# A helical minibinder on the surface of RidA

The surface covered by the binder on the bacterial enamine deaminase RidA comprised the end of a helix, the alanine- and glycine-containing turn that follows it, a charged patch just beyond, and the last residues of the chain. The binder, a 75-residue miniprotein, met this surface with its first two helices. All structures and binding effects described here were computed, and none was measured.

Target sequence: MEKIYLQPSSVPKPAGDYSQGLKVKGGTLVVISGQVAWDVQGNLVGKGDFRAQTRQVFENLKNMLASAGATFKDVVKLGIFLKNREDFAAFREIRAQYLTPPFPPTTLLVVKDLAREEWLLEVEAMAVVEL

Starting binder sequence: SPKLTPAEFLIALQDQLDRDKPGMTKEQARKANIILRMAHLAEDKDGYYQKHKAELKSLGMNVGALDEIMARFLQ

Computed backbone of the complex, before any changes:
Amino acid sequence: MEKIYLQPSSVPKPAGDYSQGLKVKGGTLVVISGQVAWDVQGNLVGKGDFRAQTRQVFENLKNMLASAGATFKDVVKLGIFLKNREDFAAFREIRAQYLTPPFPPTTLLVVKDLAREEWLLEVEAMAVVEL
Amino acid sequence: SPKLTPAEFLIALQDQLDRDKPGMTKEQARKANIILRMAHLAEDKDGYYQKHKAELKSLGMNVGALDEIMARFLQ
């Protein structure tokens, strides 16, 4: 398996914790549905508490990755959906507890709503592992 | 030390590989990485780690450190 981070001179350098692109040859593709702040019983974790919800989302991602033999080091794409723009700084702080450089290619959006009003964020991921 | 969850087990194995990589060729690190991921996916059932321990040592892994990680997961 081969991973090459892409940063051509014709594309601006990232202004945050992401990479512009990633080329992968080989490996097993792992695709993970967007995670929300639910526990294994389907109960909301951290009602009105963005930081608690974010930690639960990353714990769900960690467990999904591990079920496929992956860690956050194997992530090649993140999709991040925040309900409130003001939560970006807190999100960045908590993400740093789970991901370290080099950061994966990332799309981050502030959205009108998620599928349930109580959810303050959703995060999807793709990873590639060699097994 | 507290028992490792399956996810913590894989992270600990990957961290140990990263510590041992400087003493390995690229192919040795690749082979060790695959074995460690498979040991995690098997949850070390049927002694998967012990069956591959000699190979991991020959690839350059610190098997003493791996033994400690295994003990924390299996306790």

In the starting model, binder helix 1 ran past target K62, the G69–T71 turn and K73. Helix 2 covered target A66, A68, G69 and D74, together with the V129–L131 tail. Each design was made from the incumbent, the best design up to that point, and compared with it. Substitutions always refer to the binder.

## Helix 2 and the target's tail

The first design, I34L+H40N, altered two helix 2 residues. I34 had packed against target E130 and L131, while H40 had rested on target A66 and hydrogen-bonded to its backbone. The design came out far behind in the prediction, with no reliable bound arrangement. Leucine branches differently from isoleucine and asparagine has less reach than histidine, so either could have spoiled the fit.

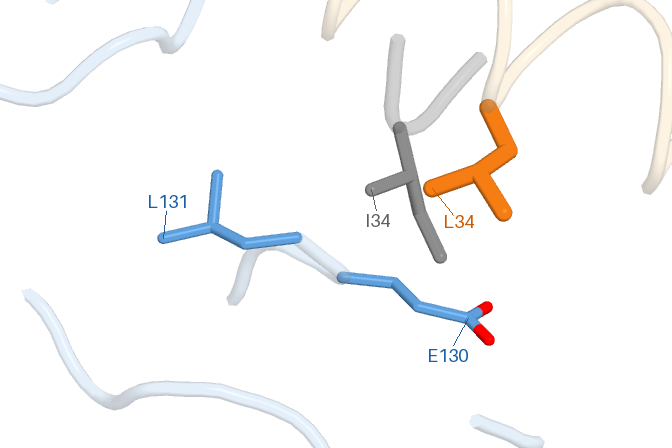
I34L beside target E130 and L131, with the old side chain gray, the new one orange and target residues blue. The close-ups each come from a single predicted structure, whose polar contacts are dashed; the text goes by what most predictions agree on, which may be fewer bonds.

I34E changed only the isoleucine lying against target E130 and L131. It was predicted to weaken binding greatly, and the binder could no longer be placed with confidence. A carboxylate here would probably be repelled by E130 and would offer L131 a poor nonpolar partner.

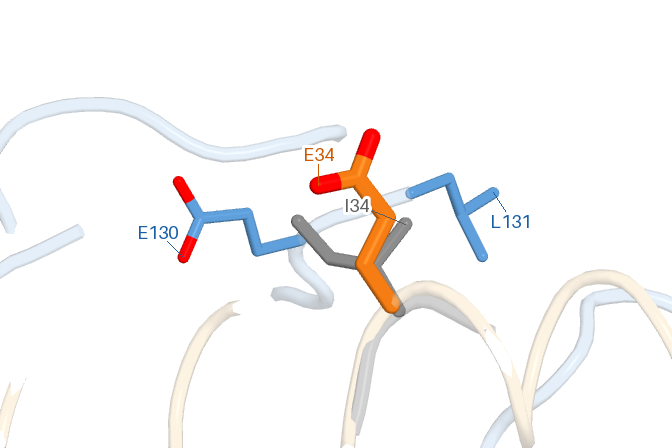
I34E overlaid on the incumbent's pose, with target E130 and L131.

## Helix 1 along K62 and the turn

A7K+L10D introduced charges where A7 had touched target K62 and L10 had covered target G69, A70 and T71. The modelled interface deteriorated severely, leaving no dependable complex. Lysine would have faced another lysine, and aspartate would have been costly to shield from water against the turn. Either may have sufficed.

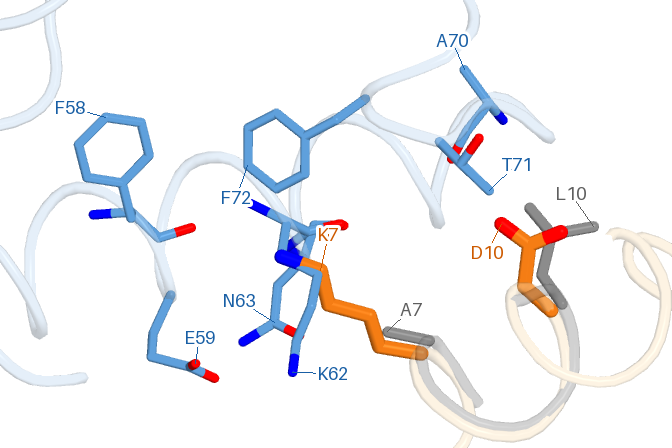
A7K+L10D overlaid on the incumbent's pose, with target residues including K62, A70 and T71.

I11V+F73L shortened I11, which had packed against target K62, and replaced binder F73 in helix 4, which had no persistent target contact. The pair came out ahead in the prediction and became the incumbent. V11 only grazed target T71, and L73 stayed clear of the target. Binder L10 gained contact with target A66, whereas binder Q14 lost its hydrogen bond and packing with T71. Helix 1 may have settled more favorably on the turn, but the gain could not be assigned to either substitution.

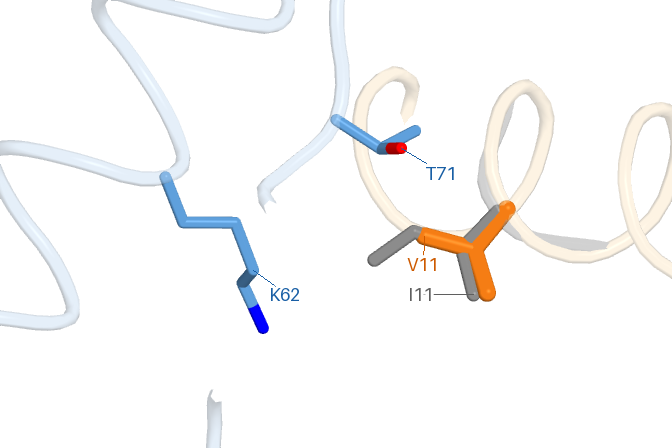
I11V with target K62 and T71.

In Q14M+M61I, the residues replaced were Q14, now only brushing target T71, and M61, a loop residue without lasting target contact. The modelled interface improved, and both substitutions were carried forward. M14 packed against T71, while I61 remained off the interface. A flexible, nonpolar methionine plausibly suited the threonine's methyl group, although M61I may also have contributed.

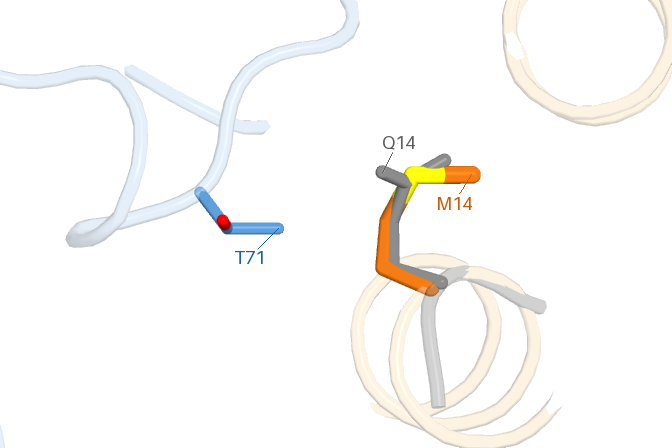
Q14M beside target T71.

## The contacts around G69 and L131

E8Q+L41V combined a change at E8, in marginal contact with target K62, with one at L41, which had nestled against target A68, G69 and L131. Predicted binding weakened sharply, and no convincing complex emerged. The shorter valine may have failed to span the gap between turn and tail, although the loss of charge at position 8 was not tested separately.

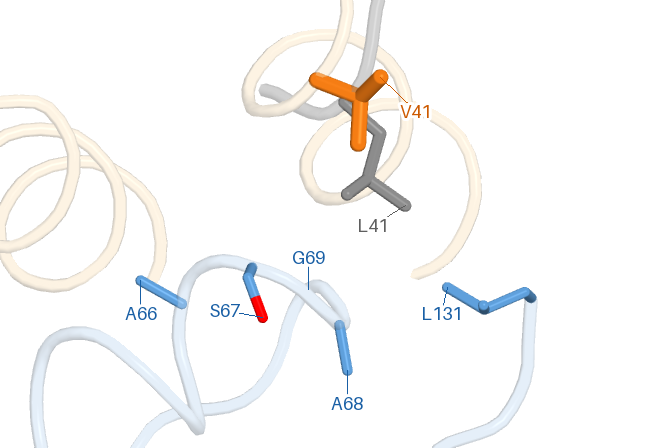
L41V overlaid on the incumbent's pose, with target residues including A68, G69 and L131.

E8A+L41E revisited the same glutamate near target K62 and the same leucine between turn and tail. This design fell far behind in the prediction and lacked a trustworthy binding mode. Glutamate at 41 would have brought charge onto a largely nonpolar patch. L41 was the likelier source of both losses, given its closer contacts, but both designs had also neutralized E8.

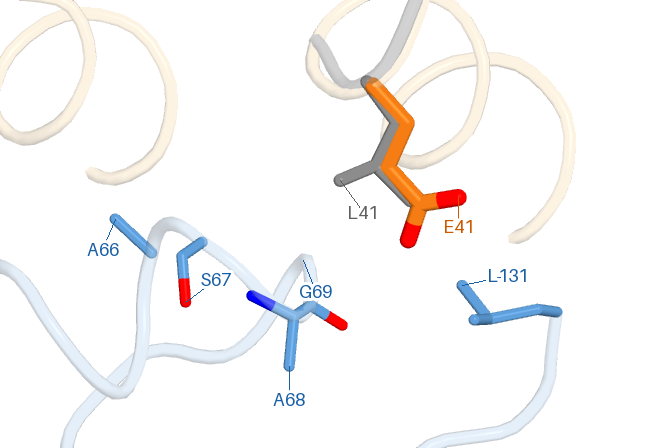
L41E overlaid on the incumbent's pose, with target residues including A68, G69 and L131.

R37Q+M38F altered neighbors in helix 2. R37 had formed a salt bridge with target D74, hydrogen-bonded to the G69 backbone and leaned on L131, which M38 only skimmed. The modelled interface deteriorated drastically, and the binder's placement became uncertain. Glutamine has neither the charge nor the reach of arginine, which suggested one cause; crowding by the rigid phenylalanine was another possibility.

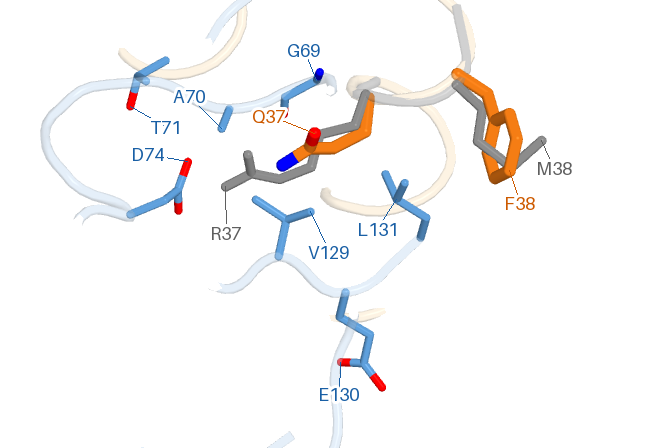
R37Q+M38F overlaid on the incumbent's pose, with target residues including G69, D74 and L131.

## The periphery and the charged contacts

P2K replaced a proline in the binder's N-terminal loop that had made no regular contact with the target. The substitution was predicted to weaken binding greatly, and no well-defined complex was found. The contacts did not explain this result.

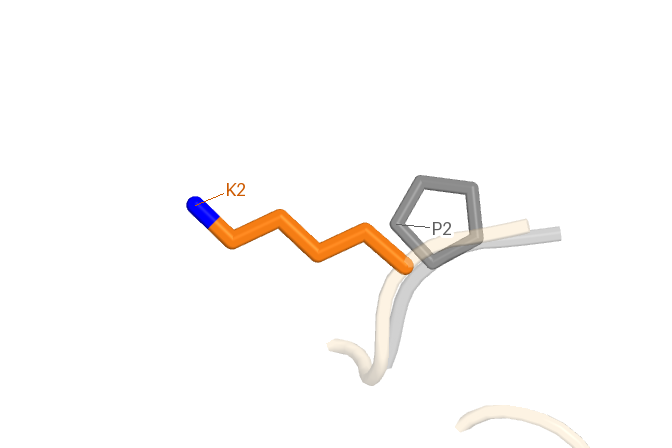
P2K overlaid on the incumbent's pose, with no target residue near enough to be drawn.

M14H+R30M exchanged the methionine lying on target T71 and the arginine that had both packed against target E130 and formed a salt bridge with it. The pair came out far behind in the prediction, without a credible docking position. Methionine at 30 could not have kept the ion pair, and histidine at 14 was more polar and less flexible than its predecessor. Their effects could not be separated.

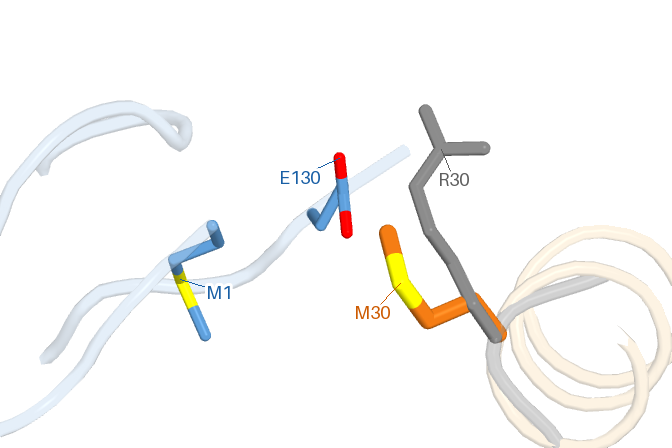
R30M overlaid on the incumbent's pose, with target M1 and E130.

I34V+R37K made two conservative changes, at the isoleucine on target E130 and L131 and at the arginine linking target G69, D74 and L131. Modelled binding became much weaker, with no secure placement of the binder. Lysine retains the charge but lacks the broad guanidinium group that can donate hydrogen bonds in several directions, and valine offers less packing surface. Preserving chemical class was apparently insufficient at one or both positions.

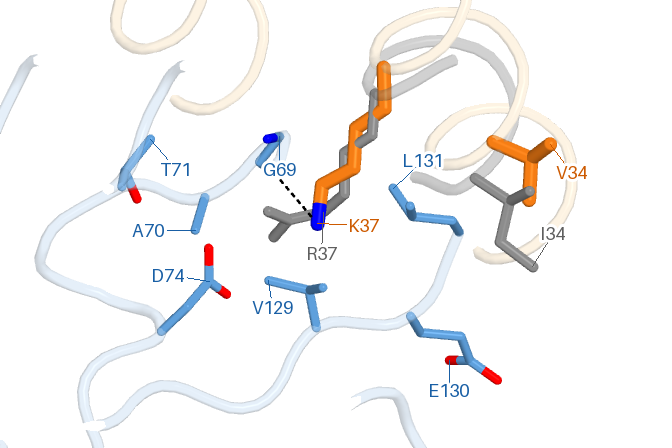
I34V+R37K with target residues including G69, D74, E130 and L131.

## The target-facing side of helix 1

L10Q replaced the leucine that by then covered target A66, G69, A70 and T71. The modelled interface deteriorated greatly, and the binder found no reliable position. As a single substitution, it pointed directly to position 10. The small residues of the turn probably favored a nonpolar cover over an amide that needs hydrogen-bond partners, in keeping with the earlier design containing L10D.

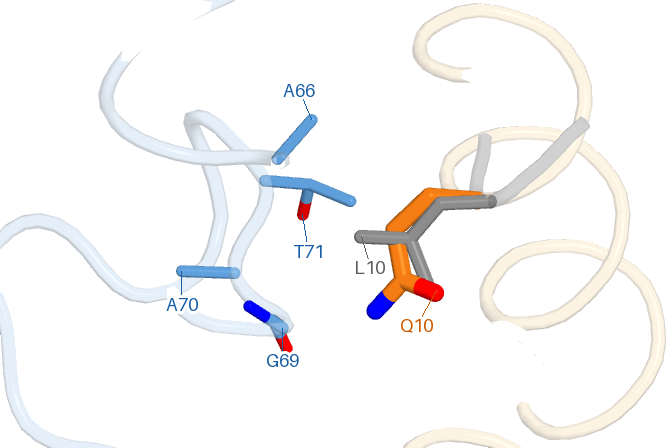
L10Q with target A66, G69, A70 and T71.

E8D+D18Q shortened the glutamate at the fringe of target K62 and neutralized the aspartate paired with target K73. Predicted binding was essentially unchanged, and the incumbent was retained. D8 formed a salt bridge with K62, while Q18 made no sustained contact. One ion pair may have compensated for the other, or both may have contributed little, as is common for exposed salt bridges.

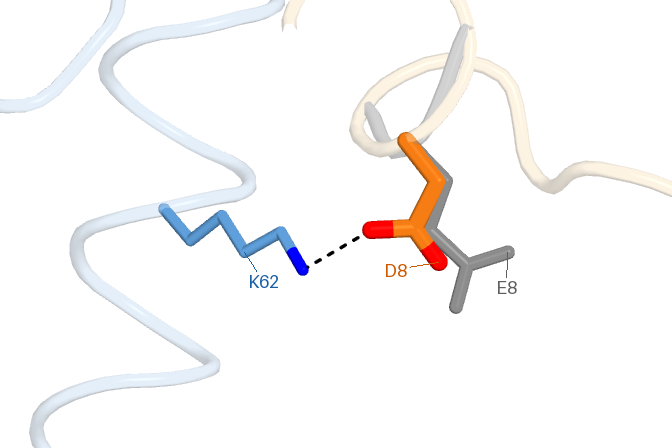
E8D beside target K62.

## Helix 2 and its flanks

H40F substituted the histidine that had rested on target A66 and hydrogen-bonded to its backbone. The design came out far behind in the prediction. F40 still packed against A66 and also reached target G69, but its ring could not form the hydrogen bond. Extra nonpolar contact apparently did not repay that loss. The earlier H40N was compatible with a need for both a donor and histidine's reach, although it had been accompanied by I34L.

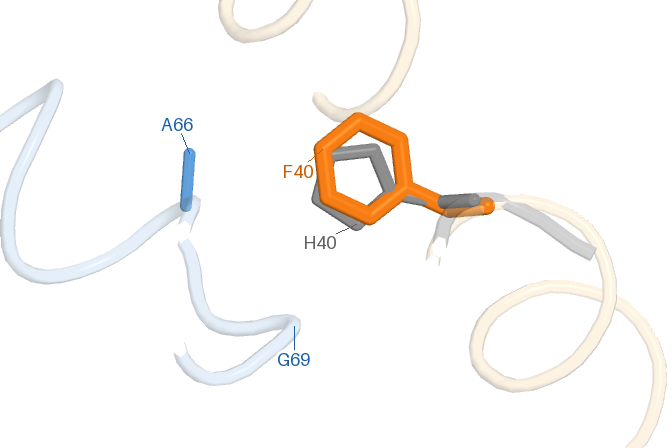
H40F with target A66 and G69.

N33S changed a helix 2 asparagine that had no consistent target contact. It was predicted to strengthen binding, and the design became the incumbent. S33 made no consistent contact either, so the improvement had no direct explanation at the interface. A smaller side chain might have left more room for nearby binder residues, but this remained conjecture.

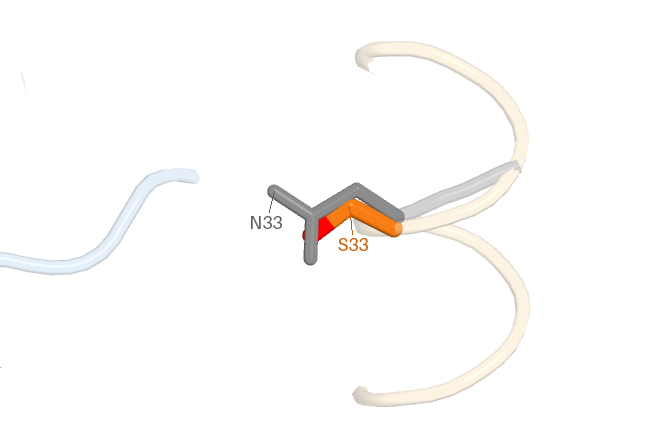
N33S, with no target residue near enough to be drawn.

R37W+L41R replaced the arginine engaging target G69, D74 and L131 and the leucine against target A68, G69 and L131. The modelled interface deteriorated profoundly, and no bound orientation was well supported. Tryptophan could not have formed the salt bridge to D74, and an arginine one helical turn further along would have put charge on the nonpolar patch. Either could account for the result.

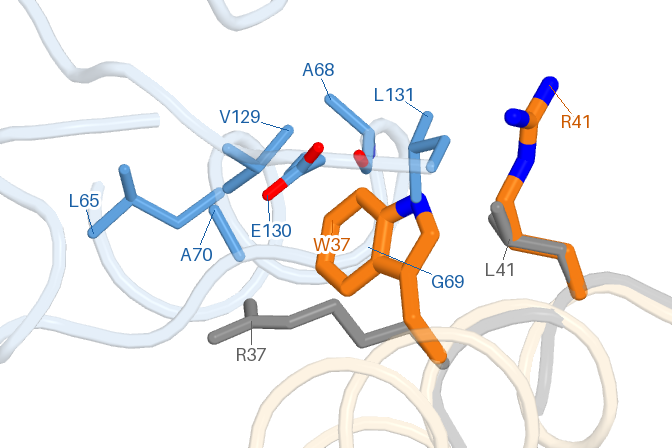
R37W+L41R overlaid on the incumbent's pose, with target residues including A68, G69 and L131.

M14Y+M38K replaced two methionines, one on target T71 and the other now packed against target L131. Together they were predicted to weaken binding greatly. Y14 kept contact with T71, but K38 hardly reached L131. Binder D15 lost its salt bridge to target K73, while binder R37 picked up contact with target V129. The bulky ring may have displaced helix 1, or the lysine may have been a poor partner for L131.

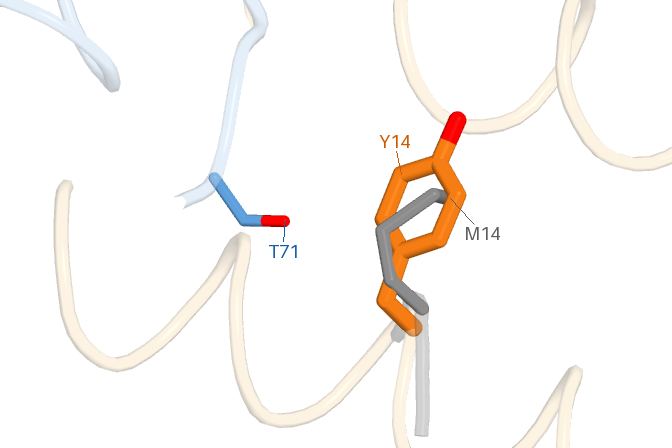
M14Y beside target T71.

## What the RidA surface favored

The best design overall carried I11V+Q14M+N33S+M61I+F73L. It came out far ahead of the starting binder in the prediction, with a confidently modelled interface.

Final binder sequence: SPKLTPAEFLVALMDQLDRDKPGMTKEQARKASIILRMAHLAEDKDGYYQKHKAELKSLGINVGALDEIMARLLQ

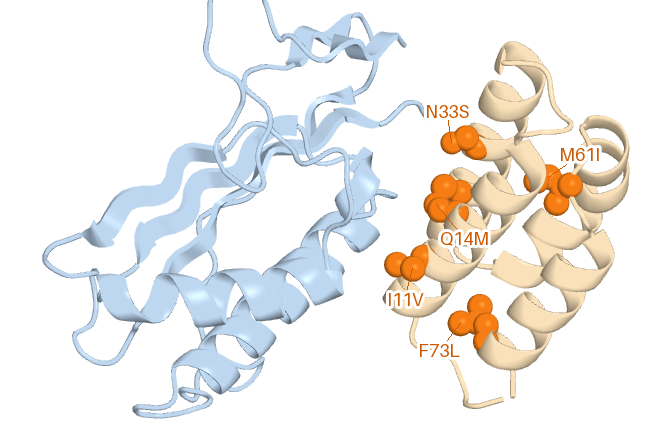
The final complex, with the target pale blue, the binder pale orange and side chains differing from the start shown as orange spheres.

The predictions favored nonpolar side chains over the target's turn and tail: leucine at binder position 10 on A66 and G69–T71, isoleucine at 34 on E130 and L131, and leucine at 41 between A68, G69 and L131. Methionines at 14 and 38 extended this cover to target T71 and L131, and a small alanine at 7 lay against target K62.

Among the binder's polar contacts, the predictions favored histidine at 40 for the target's A66 backbone, arginine at 37 for the G69 backbone and D74, and arginine at 30 for E130. Binder D15 and D18 complemented target K73, although D18 could be given up when E8D accompanied the change. Single substitutions supported the preferences at 10, 34 and 40; those at the other contact positions rested on paired substitutions or modelled contacts.

The predictions argued against polar or charged groups at 10, 34 and 41, against exchanging backbone hydrogen bonds for nonpolar bulk, and, less directly, against rings at 14 and even conservative changes at 34, 37 and 41. Outside the interface, they favored keeping P2 and adopting S33, for reasons the contacts did not reveal.